Researcher: Which surface does this antibody Fv cover on N-(5'-phosphoribosyl)anthranilate isomerase from Bacteroidota?

Target: MAISLVKVCGMRIPHNIEELTQLPINYIGFIFYKKSKRFVSTLPLVEMPDTIKKVGVFVNSTIEDVKTEIAHGLQAVQLHGDESAAYCQSIKDTGVEVIKAFGIGSVMDWKQLEPYTTVVDYFLFDTSSAQYGGTGITFDWQILKEYPYDTPYFLSGGLDIDNIPTAQQITDPRLVGLDLNSRFEIEPGLKNINRIKEALKIIKR

Starting binder: VH: EVQLVESGGGLVQPGGSLRLSCAASGFLFEEADFNWVRQAPGKGLEWVGFIEDEDEGETTEYSTSVKGRFTISRDNSKNTLYLQMNSLRAEDTAVYYCARTHELMPKGFWGQGTLVTVSS VL: DIQMTQSPSSLSASVGDRVTITCRASSSVLDVHWYQQKPGKAPKLLIYDTNRLKSGVPSRFSGSGSGTDYTLTISSLQPEDFATYYCQQDDGNLWTFGQGTKLEIK

Backbone model:
Amino acid sequence: MAISLVKVCGMRIPHNIEELTQLPINYIGFIFYKKSKRFVSTLPLVEMPDTIKKVGVFVNSTIEDVKTEIAHGLQAVQLHGDESAAYCQSIKDTGVEVIKAFGIGSVMDWKQLEPYTTVVDYFLFDTSSAQYGGTGITFDWQILKEYPYDTPYFLSGGLDIDNIPTAQQITDPRLVGLDLNSRFEIEPGLKNINRIKEALKIIKR
Amino acid sequence: EVQLVESGGGLVQPGGSLRLSCAASGFLFEEADFNWVRQAPGKGLEWVGFIEDEDEGETTEYSTSVKGRFTISRDNSKNTLYLQMNSLRAEDTAVYYCARTHELMPKGFWGQGTLVTVSS
Amino acid sequence: DIQMTQSPSSLSASVGDRVTITCRASSSVLDVHWYQQKPGKAPKLLIYDTNRLKSGVPSRFSGSGSGTDYTLTISSLQPEDFATYYCQQDDGNLWTFGQGTKLEIK
């Protein structure tokens, strides 16, 4: 069983976050990129069980800005921009988990990941920019067979009730988690809790 | 790779109608926002309007110069964006571009444009 | 709506010159993007998010600024740089372009 972690990203609203913390998820993501429709200016104050980690998502922020938000109570940082491996090392030195995102498509230069393999805890492979081929979306994930490193990863981008069973058929032990966001919303930043419960039934059993 | 290809431009008389298409490939179309931008001959760039991605209800907004006459739509099953232009005027003569944006990917992509000429 | 005003409207310069084009927003914006356009061609993105070079753009191009005042600089003009340049903002999902700066060979 490869997939054991569930991350729900793009949370904004405190009561929505409170409902989410009652579910068997592992990560809650908050987006600190001002151009995002799911942007938060400050980390929402919500009590969480120790089993859930707060992830700050950043796109090309300064290291100082990221460290400021870490001090507000993050346990993990997701770097979704052009952040270098040296940048990732600086964030890792603060003691938080580091997630580095890369867009994947029908072609991927996996060699660009090599400098990151010693400085991140996870990769996140974002298929939002990918072109689906074959018989629709199910064969887009074949590119993951070419991934040549040991670092565990999350799969992100376009995940929905309809394709989660297909993602679970990926037998790669390095695929450790799924990142749920826009397909599980009522509106940007407001998650549909019942739809997330439905996804968890598929993932957990 | 990412491609945006506009089509449907041509010569049309004032008061007429025309529908432009923007065929897209190389990305998850339903997760992208799209903009139309136009450029009249010898003039600068003018924003026409946008349409949001599927999860945001495909909400649209238009510049005041076209509001009420132009309609942006999308067919996510065909990866195609549309601009329906009605009640055309001479000042609508322009090259029309479609452009894609994505929430966490700040780089924009533009098509090559299609020419619309509104003339008697 | 935010208005973007570019200065100068046109500029004559020689190969090797340093050129600066400015863009002023009517109210504070987060970032400005810069495009190059040659006659008969679509605009090409040069710089996004104020100071980030798009892949394949020569390092002689640079961007800077914050708030309402933004600048595109070409450190040593080349023959292929003679074009019209546009700034753009995209705050609040509404796009606004500057009126353009035409850069001509002297």

Modeller: Mostly loops, including a basic stretch from Lys34 to Arg38 and patches around Asn60, Ser128 and Arg183. The structures and binding effects are model predictions, so experiments might show otherwise. Binder residues carry HC or LC for heavy or light chain, numbered sequentially along each; unlabelled residues are the target's. Each candidate is compared with the template, the best design so far.

Researcher: Should I expect LC Y48W to boost binding?

Modeller: No, expect a decline. This framework tyrosine hydrogen-bonds to Asp82, and with tryptophan the binder cannot be placed reliably. The missing hydroxyl or the bulkier ring may be responsible.

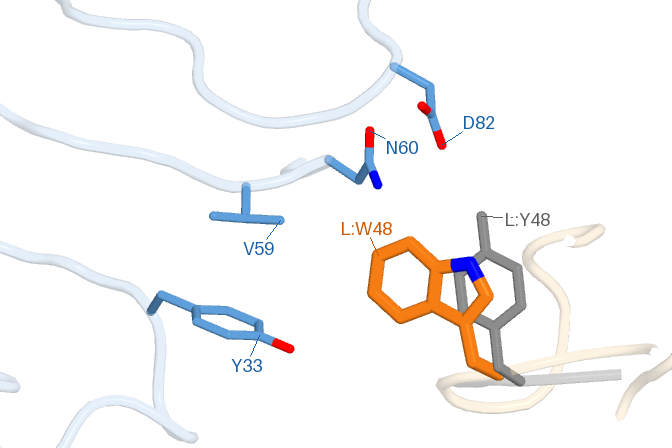
LC Y48W near Tyr33, Val59, Asn60 and Asp82, with the old side chain gray, the new one orange and target residues blue. These views use one predicted model apiece and draw its polar contacts as dashes; the text counts only contacts that most of the models share.

Researcher: Verdict on HC E103D?

Modeller: Beneficial in the prediction, so it enters the template. In CDR-H3, aspartate keeps glutamate's hydrogen bonds to Ser36 and the Lys37 backbone, and its salt bridge to Arg38, though it no longer rests against that arginine. A shorter side chain may make these bonds while giving up less flexibility.

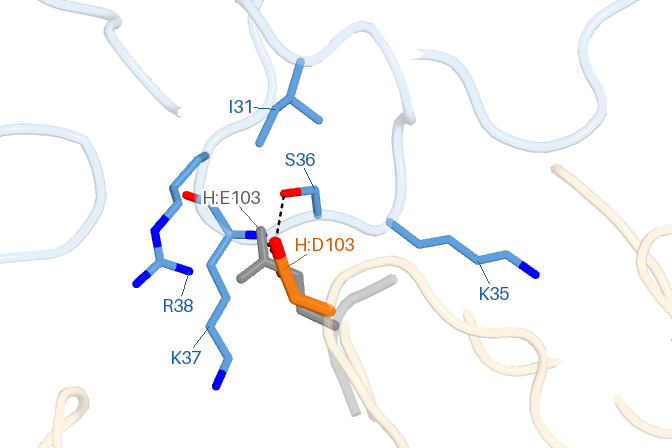
HC E103D beside Ser36, Lys37 and Arg38.

Researcher: Is HC D55L an improvement or a regression?

Modeller: A large predicted improvement, and it is carried forward. This CDR-H2 position gives up its bonds to Ser182 and Arg183, and leucine settles against Glu185, Glu187 and Pro188. HC Glu31 takes over the Ser182 hydrogen bond, losing its own to Gly158. Leucine probably buries more nonpolar surface while removing a negative charge near those glutamates.

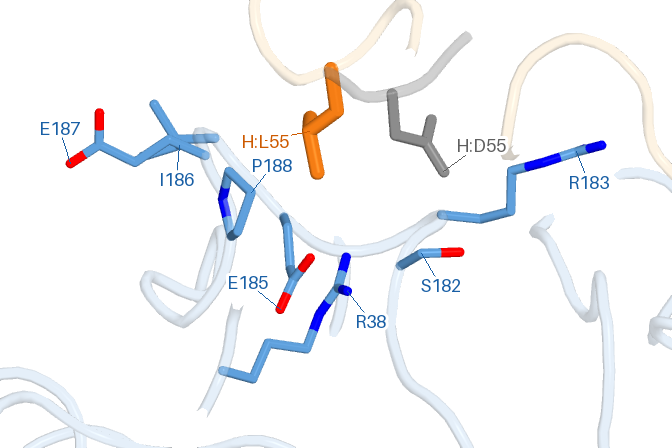
HC D55L with Ser182, Arg183, Glu185, Glu187 and Pro188.

Researcher: True or false: with HC H102K, LC D31S and LC R52N, the binder no longer binds as well as the template.

Modeller: False; it is predicted to bind about as well, and the template stays. HC Lys102 only grazes Ser128, as histidine does. LC Ser31 gains a hydrogen bond to Lys35 while LC His33 loses one, and LC Asn52 lacks arginine's bond to the Asn60 backbone. Gains and losses may cancel.

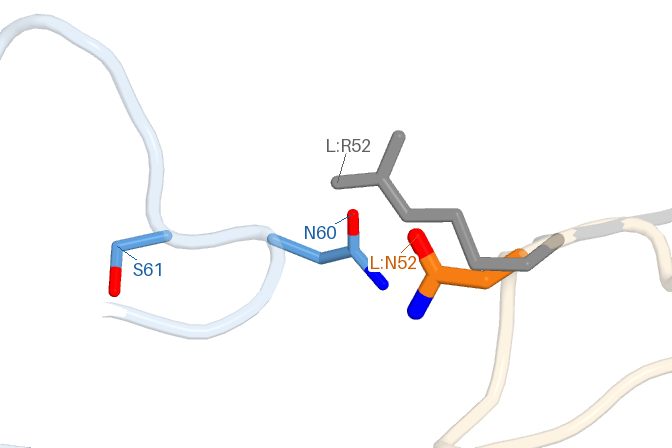
LC R52N beside Asn60 and Ser61.

Researcher: Is HC E31G with HC D103E a neutral change?

Modeller: No, it is predicted to be strongly detrimental, with no dependable placement of the binder. Glycine cannot make HC Glu31's bonds to Ser182 and Arg183, and HC position 103 reverts to the less favored glutamate. Both may contribute.

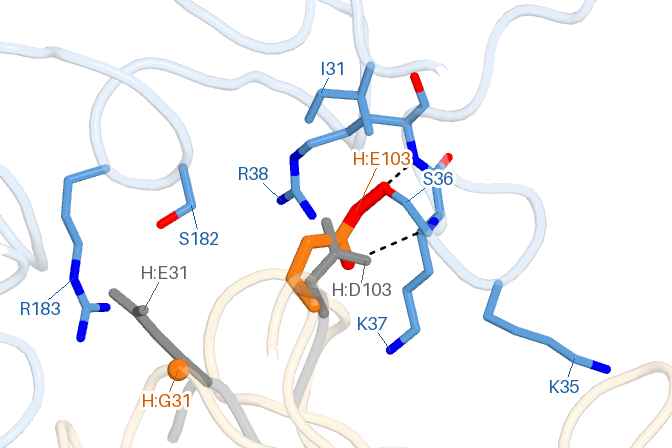
HC D103E and HC E31G with Ser36, Lys37, Arg38, Ser182 and Arg183.

Researcher: Should I expect LC R52N alone to boost binding?

Modeller: No, expect little change, so it is set aside. Asparagine in CDR-L2 still lies against Asn60, and arginine's hydrogen bond to that backbone appears dispensable.

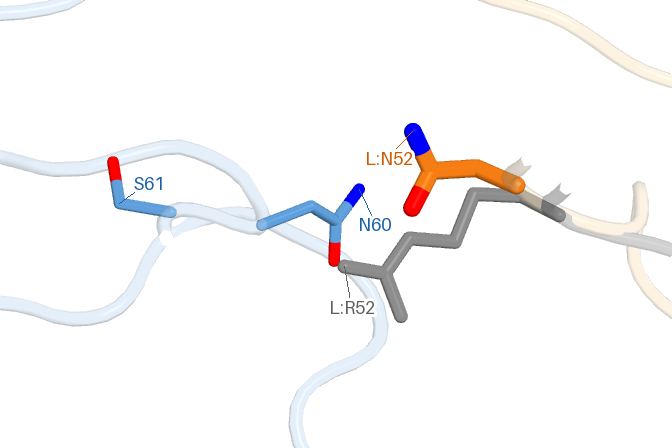
LC R52N with Asn60 and Ser61.

Researcher: Verdict on HC D103Q with LC L30D?

Modeller: Strongly detrimental, by prediction. HC Gln103 loses the bonds to Ser36, Lys37 and Arg38 and merely brushes Tyr33. LC Asp30 touches Lys34 as leucine does, but LC His33 and LC Asp49 let go of Lys35. Removing the acid from this basic loop is the likelier cause, though neither substitution is isolated.

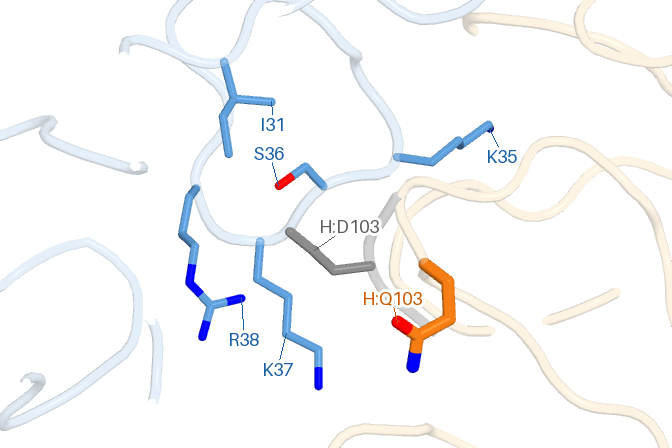
HC D103Q by Lys35, Ser36, Lys37 and Arg38.

Researcher: Does HC M105I come out as an improvement or a regression?

Modeller: Neither; it is predicted to perform on par and is left out. This CDR-H3 methionine only skims Ser128 and Ser129, so little seems lost when isoleucine makes no lasting contact.

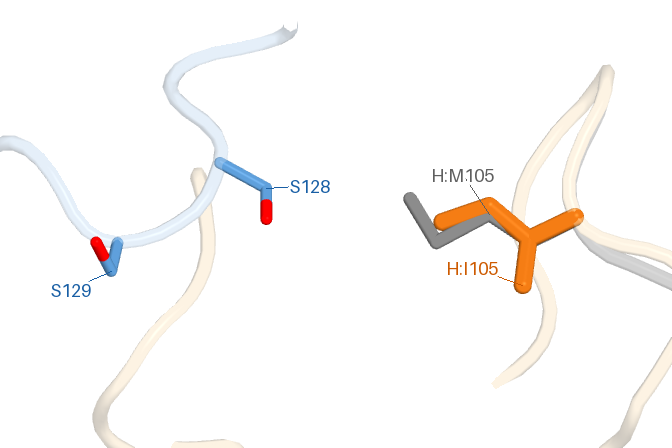
HC M105I near Ser128 and Ser129.

Researcher: True or false: HC E30D, LC L30I and LC R52N together weaken binding.

Modeller: False; predicted binding improves, and all three join the template. HC Asp30 keeps the Arg183 salt bridge, LC Ile30 touches Lys34 more lightly than leucine, and LC Asn52 stays against Asn60 without the hydrogen bond. These contacts do not explain the gain. LC R52N is neutral alone, which hints at the other substitutions or the combination.

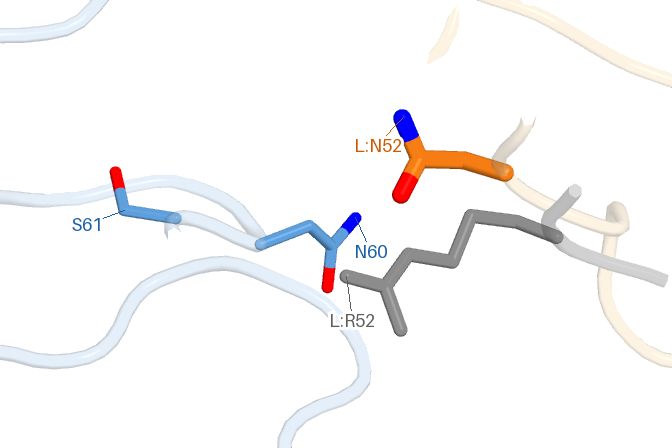
LC R52N next to Asn60 and Ser61.

Researcher: Is HC M105I neutral on this new template?

Modeller: Yes, neutral in the prediction, and not adopted. Methionine now rests against Ser129, yet isoleucine gives up that contact at no apparent cost.

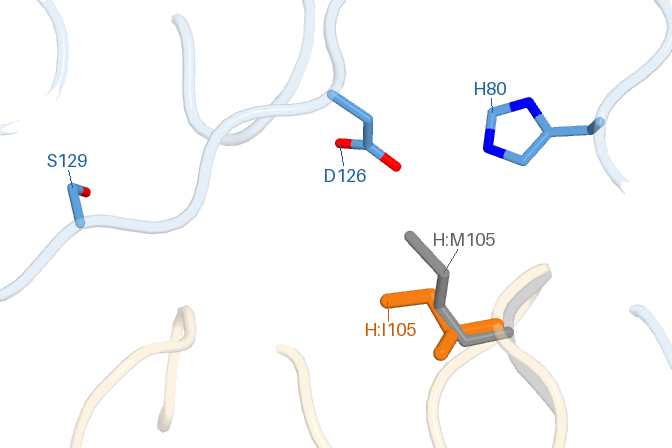
HC M105I with His80, Asp126 and Ser129.

Researcher: Should I expect a boost from HC L28F, HC D30G and LC D90Q?

Modeller: No, expect a decline. In CDR-H1, HC Phe28 shifts toward Phe139, Gly157 and Gly158, losing leucine's backbone hydrogen bond with Ser128. HC Gly30 drops the Arg183 salt bridge, although HC Glu54 forms one, and LC Gln90 drops the bridge to Lys35. Any of these losses could matter.

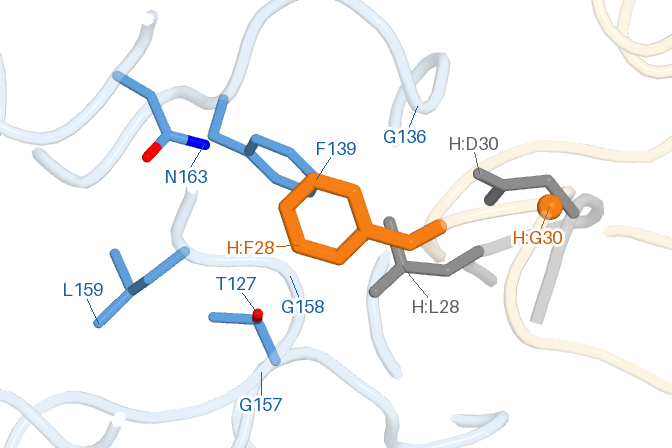
HC L28F and HC D30G near Thr127, Phe139, Gly157 and Gly158.

Researcher: Verdict on HC G26T?

Modeller: Predicted to be neutral, so glycine stays. Both residues only brush the loop around Ala130 and Tyr132. Neighboring HC Phe27 gains contact with Ala130, Phe139 and Gly158, without evident benefit.

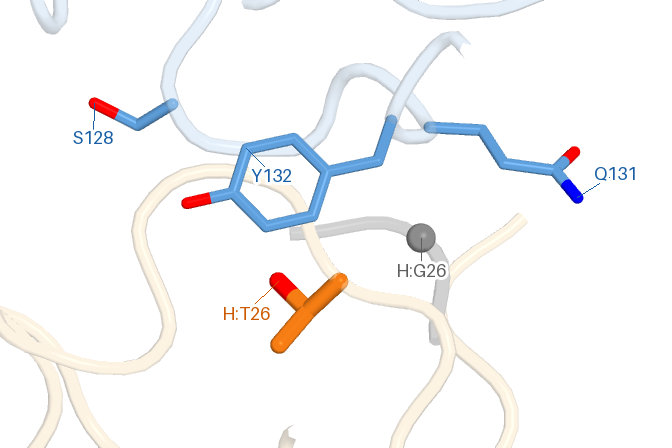
HC G26T near Ser128, Gln131 and Tyr132.

Researcher: Is HC G108P with LC D31S an improvement or a regression?

Modeller: A predicted improvement, and both are carried forward. LC Ser31 hydrogen-bonds to Lys35, which aspartate scarcely reaches. Neither glycine nor proline at HC position 108 holds a target contact, but proline may stiffen CDR-H3, where HC Pro106 regains contact with Val59. HC Glu56 also recovers a salt bridge to Lys37. LC D31S appears in an earlier neutral candidate too, so the credit is uncertain.

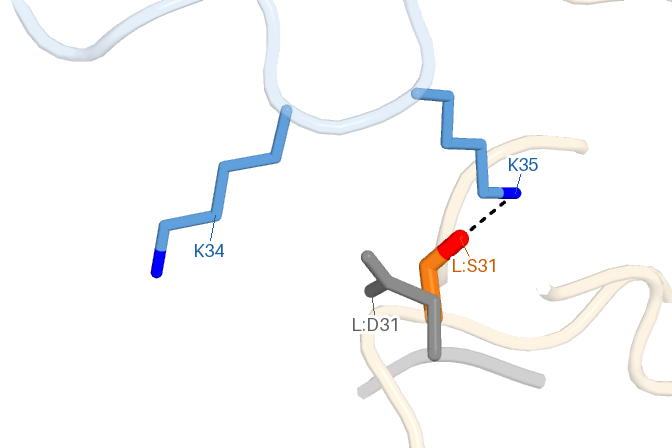
LC D31S beside Lys34 and Lys35.

Researcher: True or false: LC V29L weakens binding.

Modeller: False; predicted binding is about the same, and valine stays. Neither residue at this CDR-L1 position makes a lasting contact with the target.

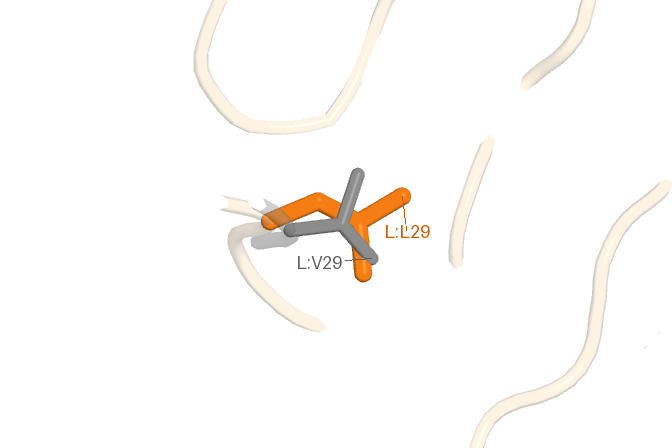
LC V29L, with no target residue close enough to draw.

Researcher: Is HC L28I a neutral change?

Modeller: Yes, it is computed to be neutral and is not kept. Leucine's backbone bond with Ser128 and its packing against Ser128 and Tyr132 give way to scattered light contacts. That bond therefore seems dispensable, and may not explain the decline in the HC L28F candidate.

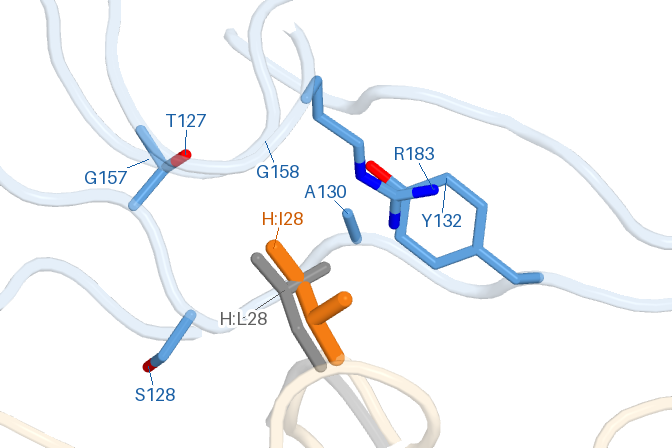
HC L28I among Thr127, Ser128, Tyr132, Gly157 and Gly158.

Researcher: Should I expect HC M105K to boost binding?

Modeller: No, expect no real change, so methionine remains. Lysine forms a salt bridge with Asp126, which methionine only grazes, but the cost of stripping water from the charges may offset it.

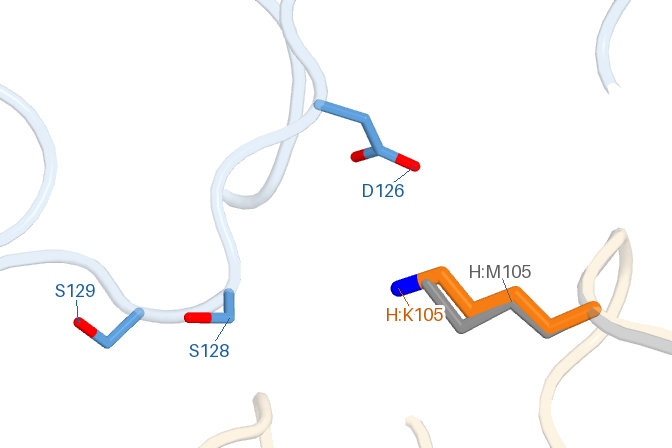
HC M105K with Asp126, Ser128 and Ser129.

Researcher: Verdict on HC G26V, LC S31H and LC D49N?

Modeller: Detrimental, the prediction says. LC His31 loses serine's hydrogen bond to Lys35, and LC Asn49 keeps the bond to Tyr33 but loses the Lys35 salt bridge. HC Val26, like glycine, makes only faint contacts, and HC Leu104 leaves Tyr33. A looser hold on Lys35 is a plausible cause, though the effects cannot be separated.

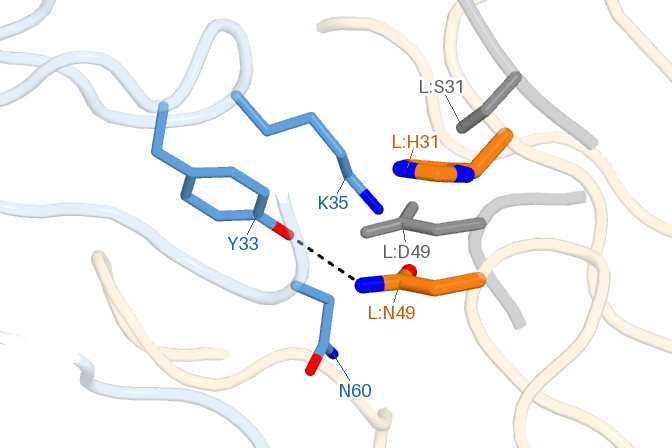
LC D49N and LC S31H with Tyr33, Lys35 and Asn60.

Researcher: Which design is best overall?

Modeller: The template carrying HC E30D, D55L, E103D and G108P, with LC L30I, D31S and R52N. It is predicted to bind far better than the start, with a confidently modelled interface.

Final binder: VH: EVQLVESGGGLVQPGGSLRLSCAASGFLFDEADFNWVRQAPGKGLEWVGFIEDELEGETTEYSTSVKGRFTISRDNSKNTLYLQMNSLRAEDTAVYYCARTHDLMPKPFWGQGTLVTVSS VL: DIQMTQSPSSLSASVGDRVTITCRASSSVISVHWYQQKPGKAPKLLIYDTNNLKSGVPSRFSGSGSGTDYTLTISSLQPEDFATYYCQQDDGNLWTFGQGTKLEIK

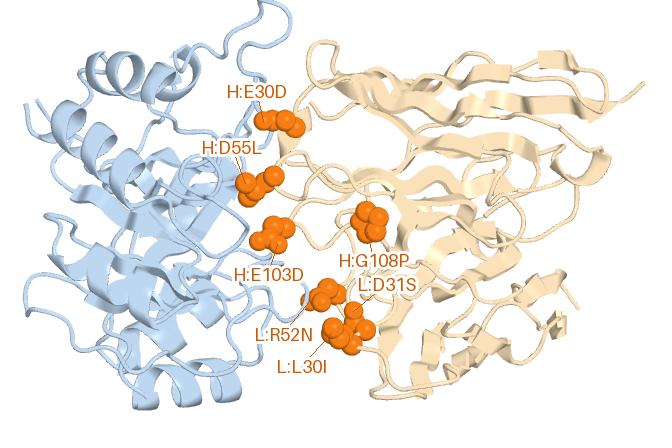
The final complex, with the target pale blue, the binder pale orange and side chains that differ from the start as orange spheres.

Researcher: What does this target want from a binder?

Modeller: The predictions favor acids facing its basic residues: HC Asp103 at Arg38, HC Asp33, Asp53 and Glu56 at Lys37, and HC Asp30 and Glu31 at Arg183. Lys35 is held by LC Asp49 and Asp90, helped by the small, polar LC Ser31.

Nonpolar side chains suit other patches. The clearest is HC Leu55 against Glu185, Glu187 and Pro188, while HC Leu104 covers Ile31, Tyr33 and His80. LC position 48 favors tyrosine, bonded to Asp82, over tryptophan. HC positions 28 and 105 and LC position 52 tolerate some variation.

The predictions argue against removing the acids that face Lys35, Arg38 or Arg183, although that evidence comes from combined substitutions. The exception is HC position 55, where leucine finds a new patch and HC Glu31 covers the old partners.